Side-chain swaps in a minibinder against ribosomal protein eL31

A surface crowded with lysines and arginines is an awkward thing to grip. Its side chains are long, flexible and comfortable in water, so a binder must offer them something that water does not. Such a surface, spread over helices and strands and interrupted by acidic and nonpolar residues, is the site here on large ribosomal subunit protein eL31 from Thermoprotei. All structures and binding changes below are computed predictions, not laboratory measurements.

Target sequence: MKGNELEEVINLRKVYSSRKTSRAARAIRYIKDYIRRRFHTEEIKIDDSVNKLIWSRGIEKPPRKLRVKIIAEEMKEIKTKSGEVRKHPTKVKVELPKVEKVENKNKKEKGKEE

Starting minibinder, 69 residues: HYSASEIIPIMYELIDTINKRKYKLDEMEQQREAAGDDKIAAKFNSMQDNLDDMTDNAMDVRDELEARQ

Co-folded model of the target and the binder:
């Protein structure tokens, strides 16, 4: 992880293969598992804003993709076995990025302004 | 010939690069959706799905080689 913050889009499409009644909870677990695997981080905190967004349309309809800001609250530099120095986030918080909330999901219009 | 100690850092780099590209593709997808160009937006979404699969594979290679060390 470069620096102490990173923004990524996490694809939650695999959560939709789960039972509808468990999808929101599994979305949270999926995010934690992804971060843990992505960065080998031991401690992962999901900010309430992320949790609220995932549940905002009910337990059955978490977002299919989620933009997050991944913040290393504790970071260490370690040497790999190859001697390469790598930053290692030991504590990570996941929160929503600072974006305007709404994408204009409806087309503005069709074809004339392309 | 690439050794495990050479491949592992390449996988870390690849994963980071892929995630930066996914983020930009998501932005491009949203802009095309807002413009009503659903055909192109669908392609950008498909590209992101493919990049997710590549990330999974890169992490699989990294994890397997790290476990062998």
């Amino acid at each position: 992880m470069k620096g102490n913050e990173l923004e990524e889009v996490i694809n939650l499409r695999k959560v939709y293969s789960s039972r509808k009644t468990s999808r929101a909870a599994r979305a949270i677990r999926y995010i934690k598992d992804y971060i843990r695997r992505r960065f080998h981080t031991e401690e992962i905190k999901i900010d309430d804003s992320v949790n609220k967004l995932i549940w905002s349309r009910g337990i059955e309809k978490p977002p299919r993709k989620l933009r997050v800001k991944i913040i290393a609250e504790e970071m260490k530099e370690i040497k790999t076995k190859s001697g390469e120095v790598r930053k290692h986030p030991t504590k990570v918080k996941v929160e929503l990025p600072k974006v305007e909330k709404v994408e204009n999901k409806n087309k503005k219009e069709k074809g004339k302004e392309e | 010939h690439y050794s495990a100690s050479e491949i592992i850092p390449i996988m870390y780099e690849l994963i980071d690069t892929i995630n930066k590209r996914k983020y930009k593709l998501d932005e491009m997808e949203q802009q095309r959706e807002a413009a009503g160009d659903d055909k192109i937006a669908a392609k950008f979404n498909s590209m992101q799905d493919n990049l997710d699969d590549m990330t999974d594979n890169a992490m699989d290679v990294r994890d397997e080689l790290e476990a062998r060390q």

The binder meets the target with two helices. On the first, Y12, I15, D16 and N19 face target H40, R38 and Y34, while Y23 and D26 lie against strands bearing target E7, E8, V9, K65 and R67. The second presents a row of aspartates to target R13, K14 and R37. Each mutant is made from and compared with the template, the best design so far. Swap positions always refer to the binder.

Introducing A to E at position 34 keeps the predicted affinity about where it is. Neither side chain holds a steady contact with the target from this spot on the first helix, so the added charge has no evident partner. The starting design remains the template.

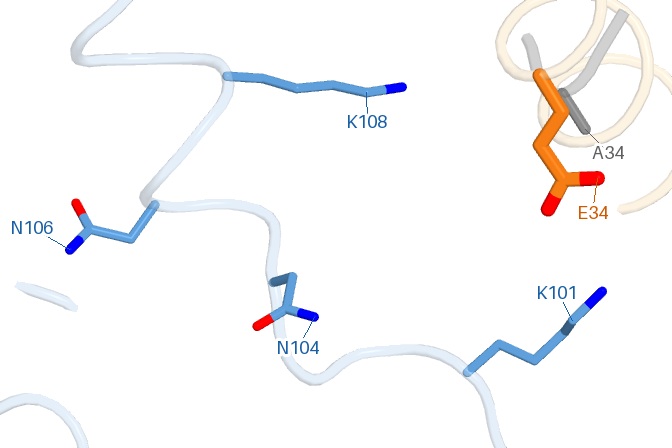
A to E at position 34, with the old side chain in gray, the new one in orange, and target K101, N104, N106 and K108 in blue. Throughout, dashed lines are the polar contacts of just the one model drawn; a bond that most other predictions lack is treated as absent in the text.

For P to A at position 9, the computed change in binding is negligible. Proline only grazes target R86, and alanine only grazes target E84 and R86. Alanine generally suits a helix better, but no benefit shows here, and the template keeps proline.

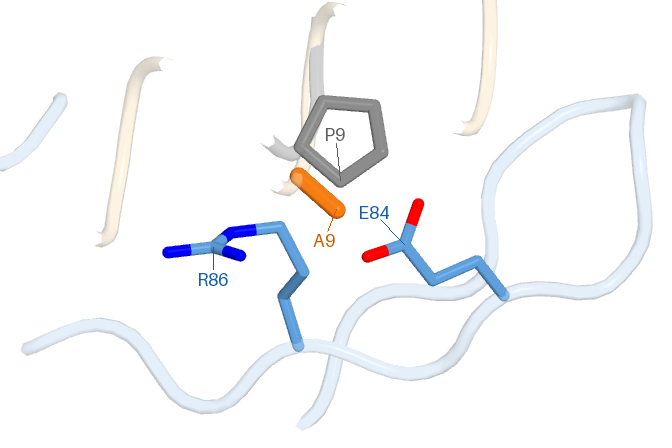
P to A at position 9, beside target E84 and R86.

Carrying Y to M at position 12 and M to Q at position 59, the binder is predicted to interact far more weakly than the template. In the template, Y12 hydrogen-bonds to target H40 and rests against R86, while binder M59 lies on target R37. The mutant cannot be placed reliably, so its contacts are unknown. Losing an aromatic ring on one helix and a nonpolar chain on the other could each matter. Both swaps are dropped.

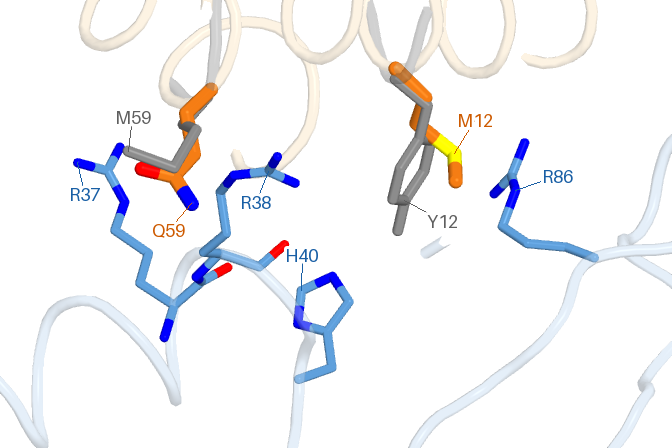
Y to M at position 12 and M to Q at position 59, laid onto the template's pose, with target R37, R38, H40 and R86.

The mutant with D to S at position 63 is set against the template, and its modelled binding is indistinguishable. A salt bridge to target R37 gives way to a glancing contact with target H40, and binder D56 gains a backbone hydrogen bond to R37. Binder D60 also pairs with that arginine, which may make D63 dispensable. The template stands.

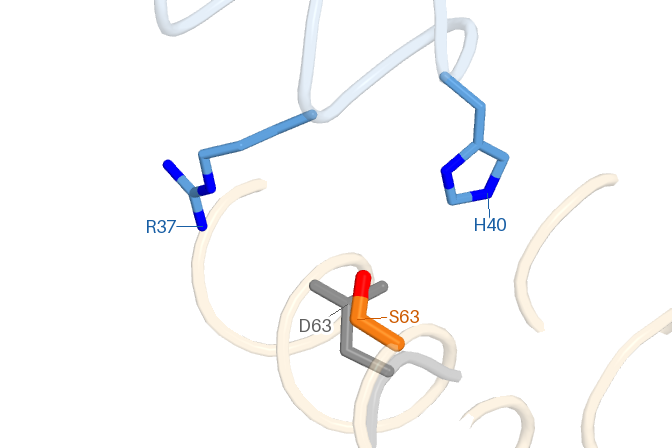
D to S at position 63, with target R37 and H40.

The expected consequence of A to G at position 35 is preserved binding. Neither residue makes a lasting contact with the target. Glycine tends to loosen a helix, but any such cost goes unseen in this comparison. Alanine stays.

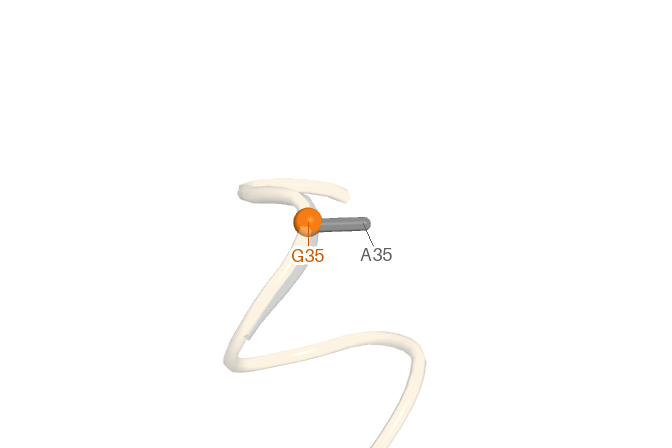
A to G at position 35, with the old binder laid onto the new pose and no target residue near enough to draw.

Predicted affinity following K to E at position 20 turns out essentially unchanged. The lysine sits near target K2, and reversing its charge removes that pairing of like charges. The glutamate finds no steady partner, however, and the original repulsion is probably mild. The swap is not kept.

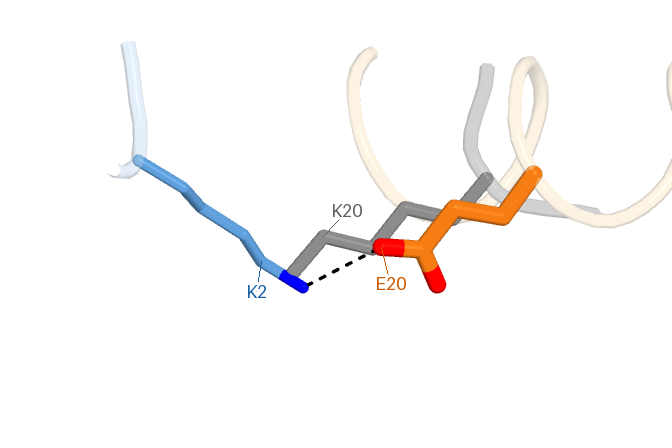
K to E at position 20, with target K2.

Introducing N to Y at position 19 together with D to E at position 52 lowers the predicted affinity. Binder N19 sits against target E8 and hydrogen-bonds to Y34, and binder D52 hydrogen-bonds to target N11. Both replacements are larger and may not fit these close polar contacts, but the mutant's placement is too uncertain to tell, and neither swap can be blamed alone. The template is retained.

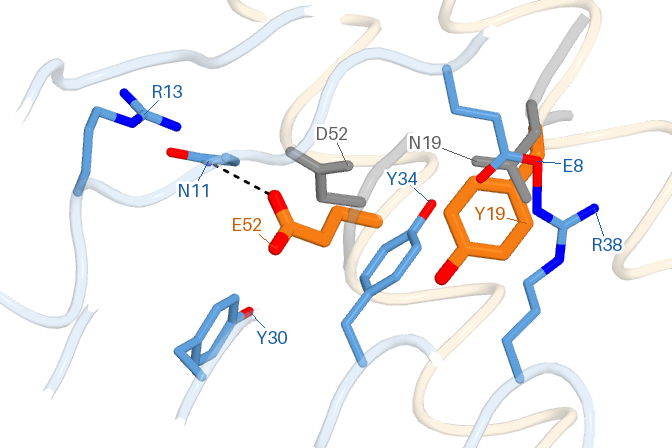
N to Y at position 19 and D to E at position 52, among target E8, N11, R13, Y30, Y34 and R38.

For Q to E at position 48, the computed change in binding is an increase. On the second helix, a hydrogen bond to target K65 becomes a salt bridge. Glutamate has nearly the shape of glutamine, so the gain likely comes from putting a negative charge where the side chain already reaches a lysine. Binder D52 loses its hydrogen bond to target N11, and binder K20 is no longer close to target K2. This mutant becomes the template.

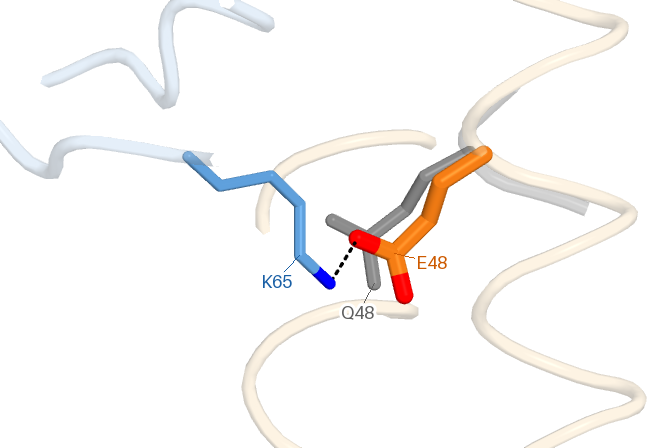
Q to E at position 48, facing target K65.

With Y to L at position 12, the binder forms a weaker modelled interaction than the template does. The tyrosine hydrogen-bonds to target H40 and R86 and leans on R86, whereas leucine holds no steady contact. It presumably lacks the reach and the hydroxyl that this spot calls for. New hydrogen bonds from binder N19 and D52 to target E8 and N11 do not compensate, and Y12 stays.

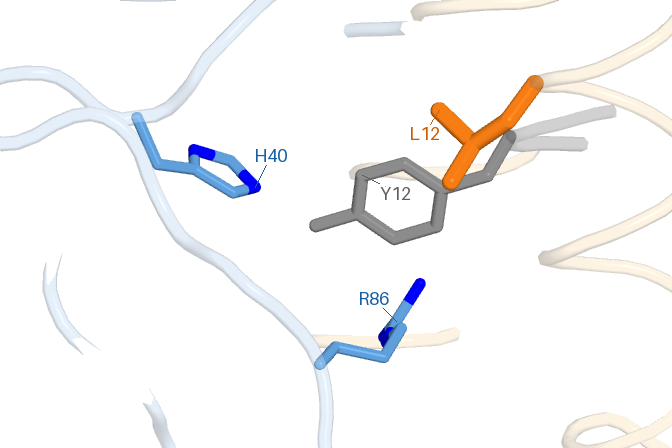
Y to L at position 12, with target H40 and R86.

Set against the template, the mutant with Y to A at position 23 is far inferior in predicted binding. The tyrosine covers target E7, E8, V9 and R67 and hydrogen-bonds to E7 and R67. Alanine merely brushes V9 and R67, and binder N45 also loses its hydrogen bond to target K65. Uncovering the strands with nothing in exchange is the likely cost. The swap is discarded.

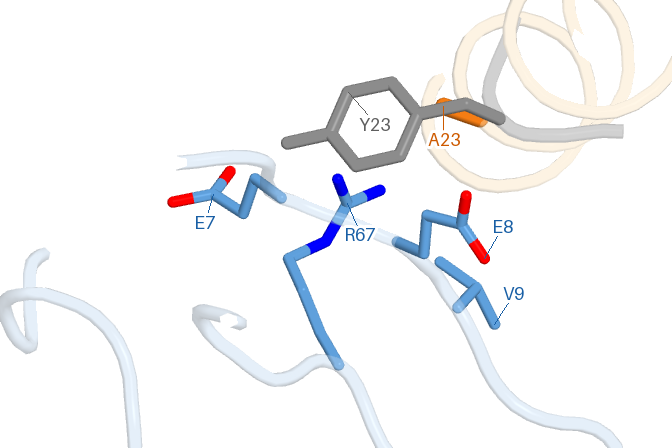
Y to A at position 23, with target E7, E8, V9 and R67.

The expected consequence of Y to V at position 23 with D to F at position 26 is strengthened binding. Valine keeps only the contact with target E8. Phenylalanine gives up the aspartate's salt bridges to target K65 and R67 and instead lies against V9, K65, R67 and K107. Nearby, binder E27 settles on R67, while binder E29 loses its bridge to K65. Lysine and arginine have hydrocarbon stems that can support a ring, so F26 may replace the cover that Y23 provided, though this mutant does not separate the swaps. Both enter the template.

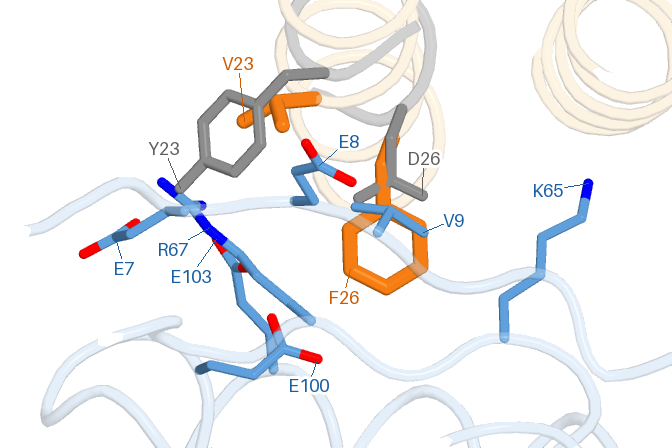
Y to V at position 23 and D to F at position 26, with target E7, E8, V9, K65 and R67.

Computed affinity following N to Y at position 45 and M to Q at position 59 turns out lower. Y45 keeps the backbone hydrogen bond to target K65 but trades the side-chain one for packing. Binder M59 lies against target Y34, R37 and R38, of which glutamine retains only R37, and binder N19 loses its hydrogen bonds to target E8 and Y34. Both mutants containing Q59 fare poorly, which casts suspicion on it without isolating it. Neither swap is kept.

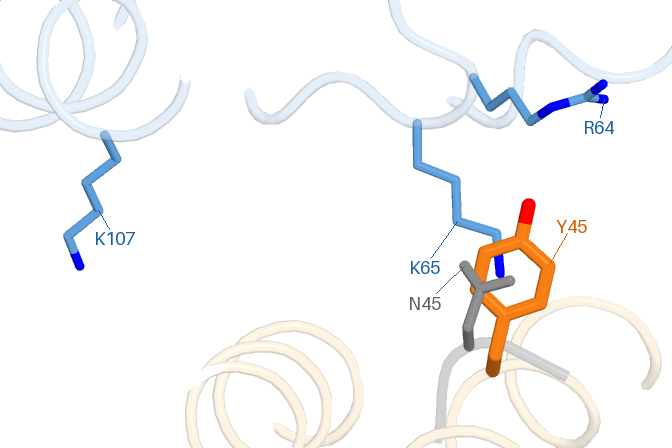
N to Y at position 45, with target R64, K65 and K107.

Introducing E to Y at position 48 leaves the predicted affinity about the same. The salt bridge to target K65 goes, but the ring rests on target V9, N11 and K65 and hydrogen-bonds to the backbone of V9 and N11. Binder E29 also regains its bridge to K65. Different contacts seem to offset the lost charge, and the template keeps E48.

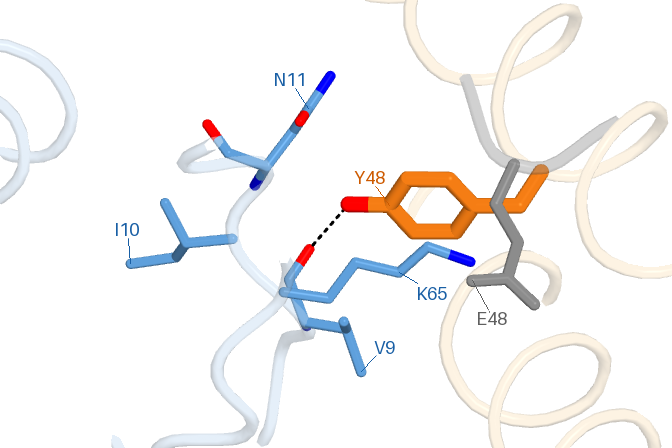
E to Y at position 48, with target V9, I10, N11 and K65.

For D to N at position 16, the computed binding shows no real change. The salt bridge to target R38 becomes a hydrogen bond, and binder E66 loses its hydrogen bond to target H40. A neutral partner of similar shape apparently serves this arginine about equally well. D16 remains.

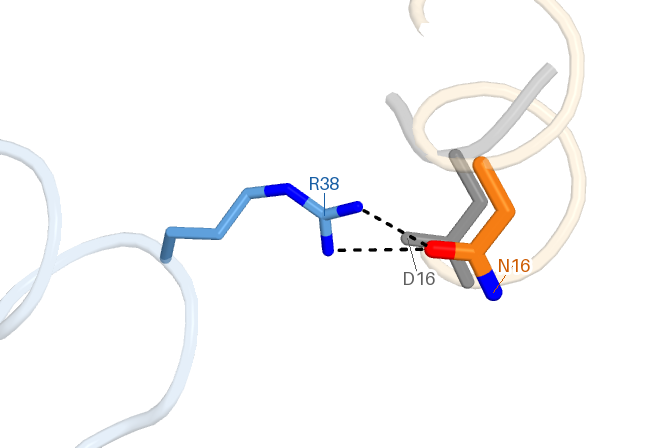
D to N at position 16, facing target R38.

Carrying F to I at position 26, the binder is expected to hold the target far more weakly than the template does. Phenylalanine spans target V9, K65, R67 and K107, while isoleucine reaches only V9. Among other shifts, binder D52 loses a salt bridge to target R13. Being nonpolar is evidently not enough, and the broad, flat ring seems to be what matters. F26 stays.

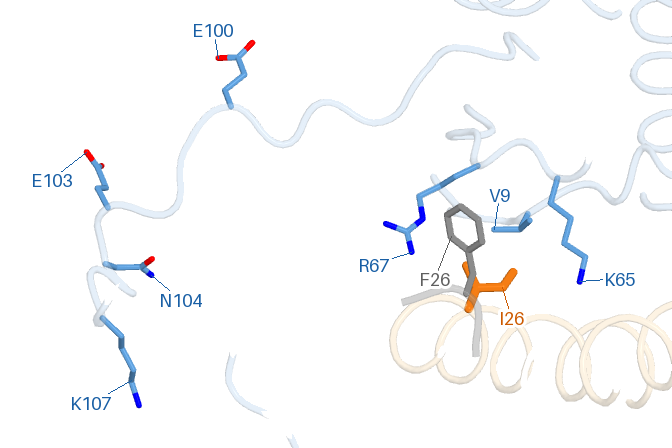
F to I at position 26, with target V9, K65, R67, N104 and K107.

The mutant with K to I at position 22 is compared with the template, and its modelled binding is superior. Lysine scarcely reaches target V9, whereas isoleucine nestles against it beside binder F26. Closer nonpolar cover of this valine plausibly outweighs the contacts lost between F26 and target R67 and between binder M59 and target Y34. The swap joins the template.

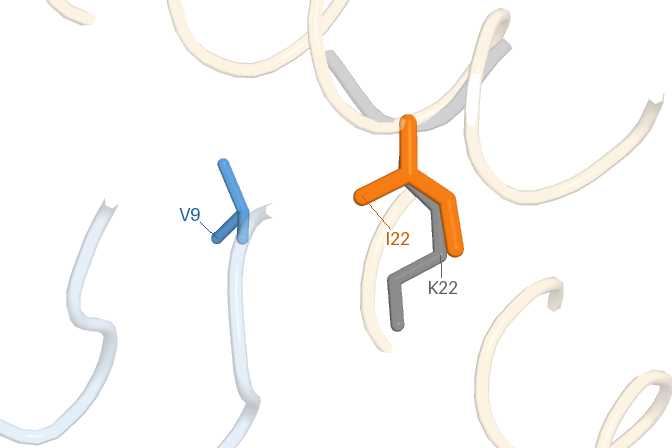
K to I at position 22, beside target V9.

The predicted consequence of D to T at position 49 is preserved binding. The aspartate forms salt bridges with target R13 and K65 and hydrogen bonds with N11 and R13, while threonine simply rests on R13. Binder E29 picks up a bridge to K65, but the contacts do not fully explain why so much can go at so little cost. The template keeps D49.

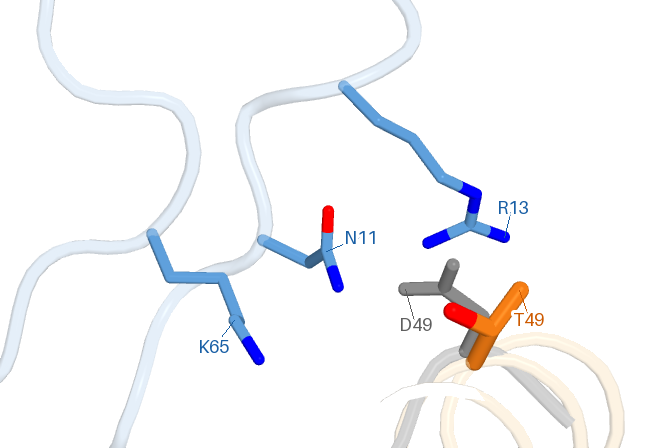
D to T at position 49, with target N11, R13 and K65.

Modelled affinity following A to N at position 34 turns out about level. In this template the alanine touches target K107, and asparagine makes no steady contact. As with the earlier glutamate here, the position appears to matter little, and the swap is not carried forward.

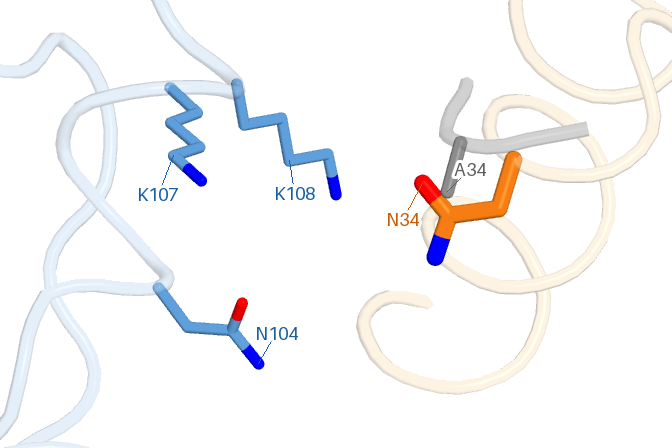
A to N at position 34, near target N104, K107 and K108.

The best design overall carries K to I at position 22, Y to V at position 23, D to F at position 26 and Q to E at position 48. Its predicted binding is far better than that of the start, and its interface is modelled with confidence.

Final sequence: HYSASEIIPIMYELIDTINKRIVKLFEMEQQREAAGDDKIAAKFNSMEDNLDDMTDNAMDVRDELEARQ

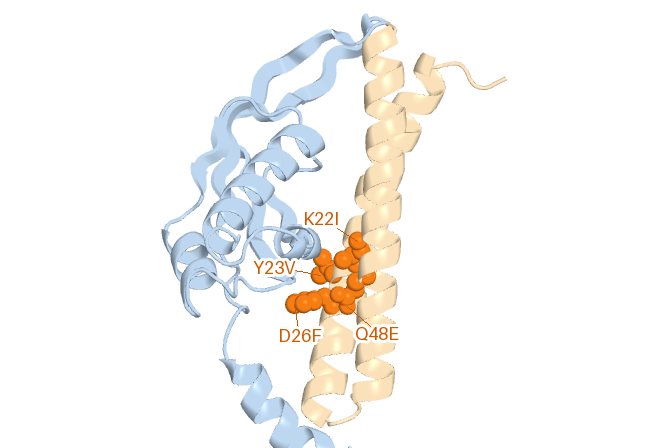
The whole final complex, with the target in pale blue, the binder in pale orange and the side chains that differ from the start as orange spheres.

For all its positive charge, this target is predicted to favor nonpolar cover on the strands around its V9. On the binder, that means isoleucine at position 22 and a broad ring at position 26 that also lies along target K65. Valine serves at position 23 alongside that ring. Position 48 does better with glutamate paired to K65 than with glutamine, and tyrosine is a comparable alternative. Toward the other end of the interface, the predictions favor tyrosine at position 12, reaching target H40. Binder N19, N45, D52 and M59 are prudent to keep, though the evidence comes only from paired swaps.

The acidic row on the second helix complements target R13, K14 and R37, yet the binder's charges at 49 and 63, like the one at 16, can each be removed singly with little predicted effect. The swaps tried at 9, 20, 34 and 35 offer no gain. What the predictions most clearly warn against is trading an aromatic side chain at 12, 23 or 26 for a smaller aliphatic one without supplying other cover for the surface it leaves.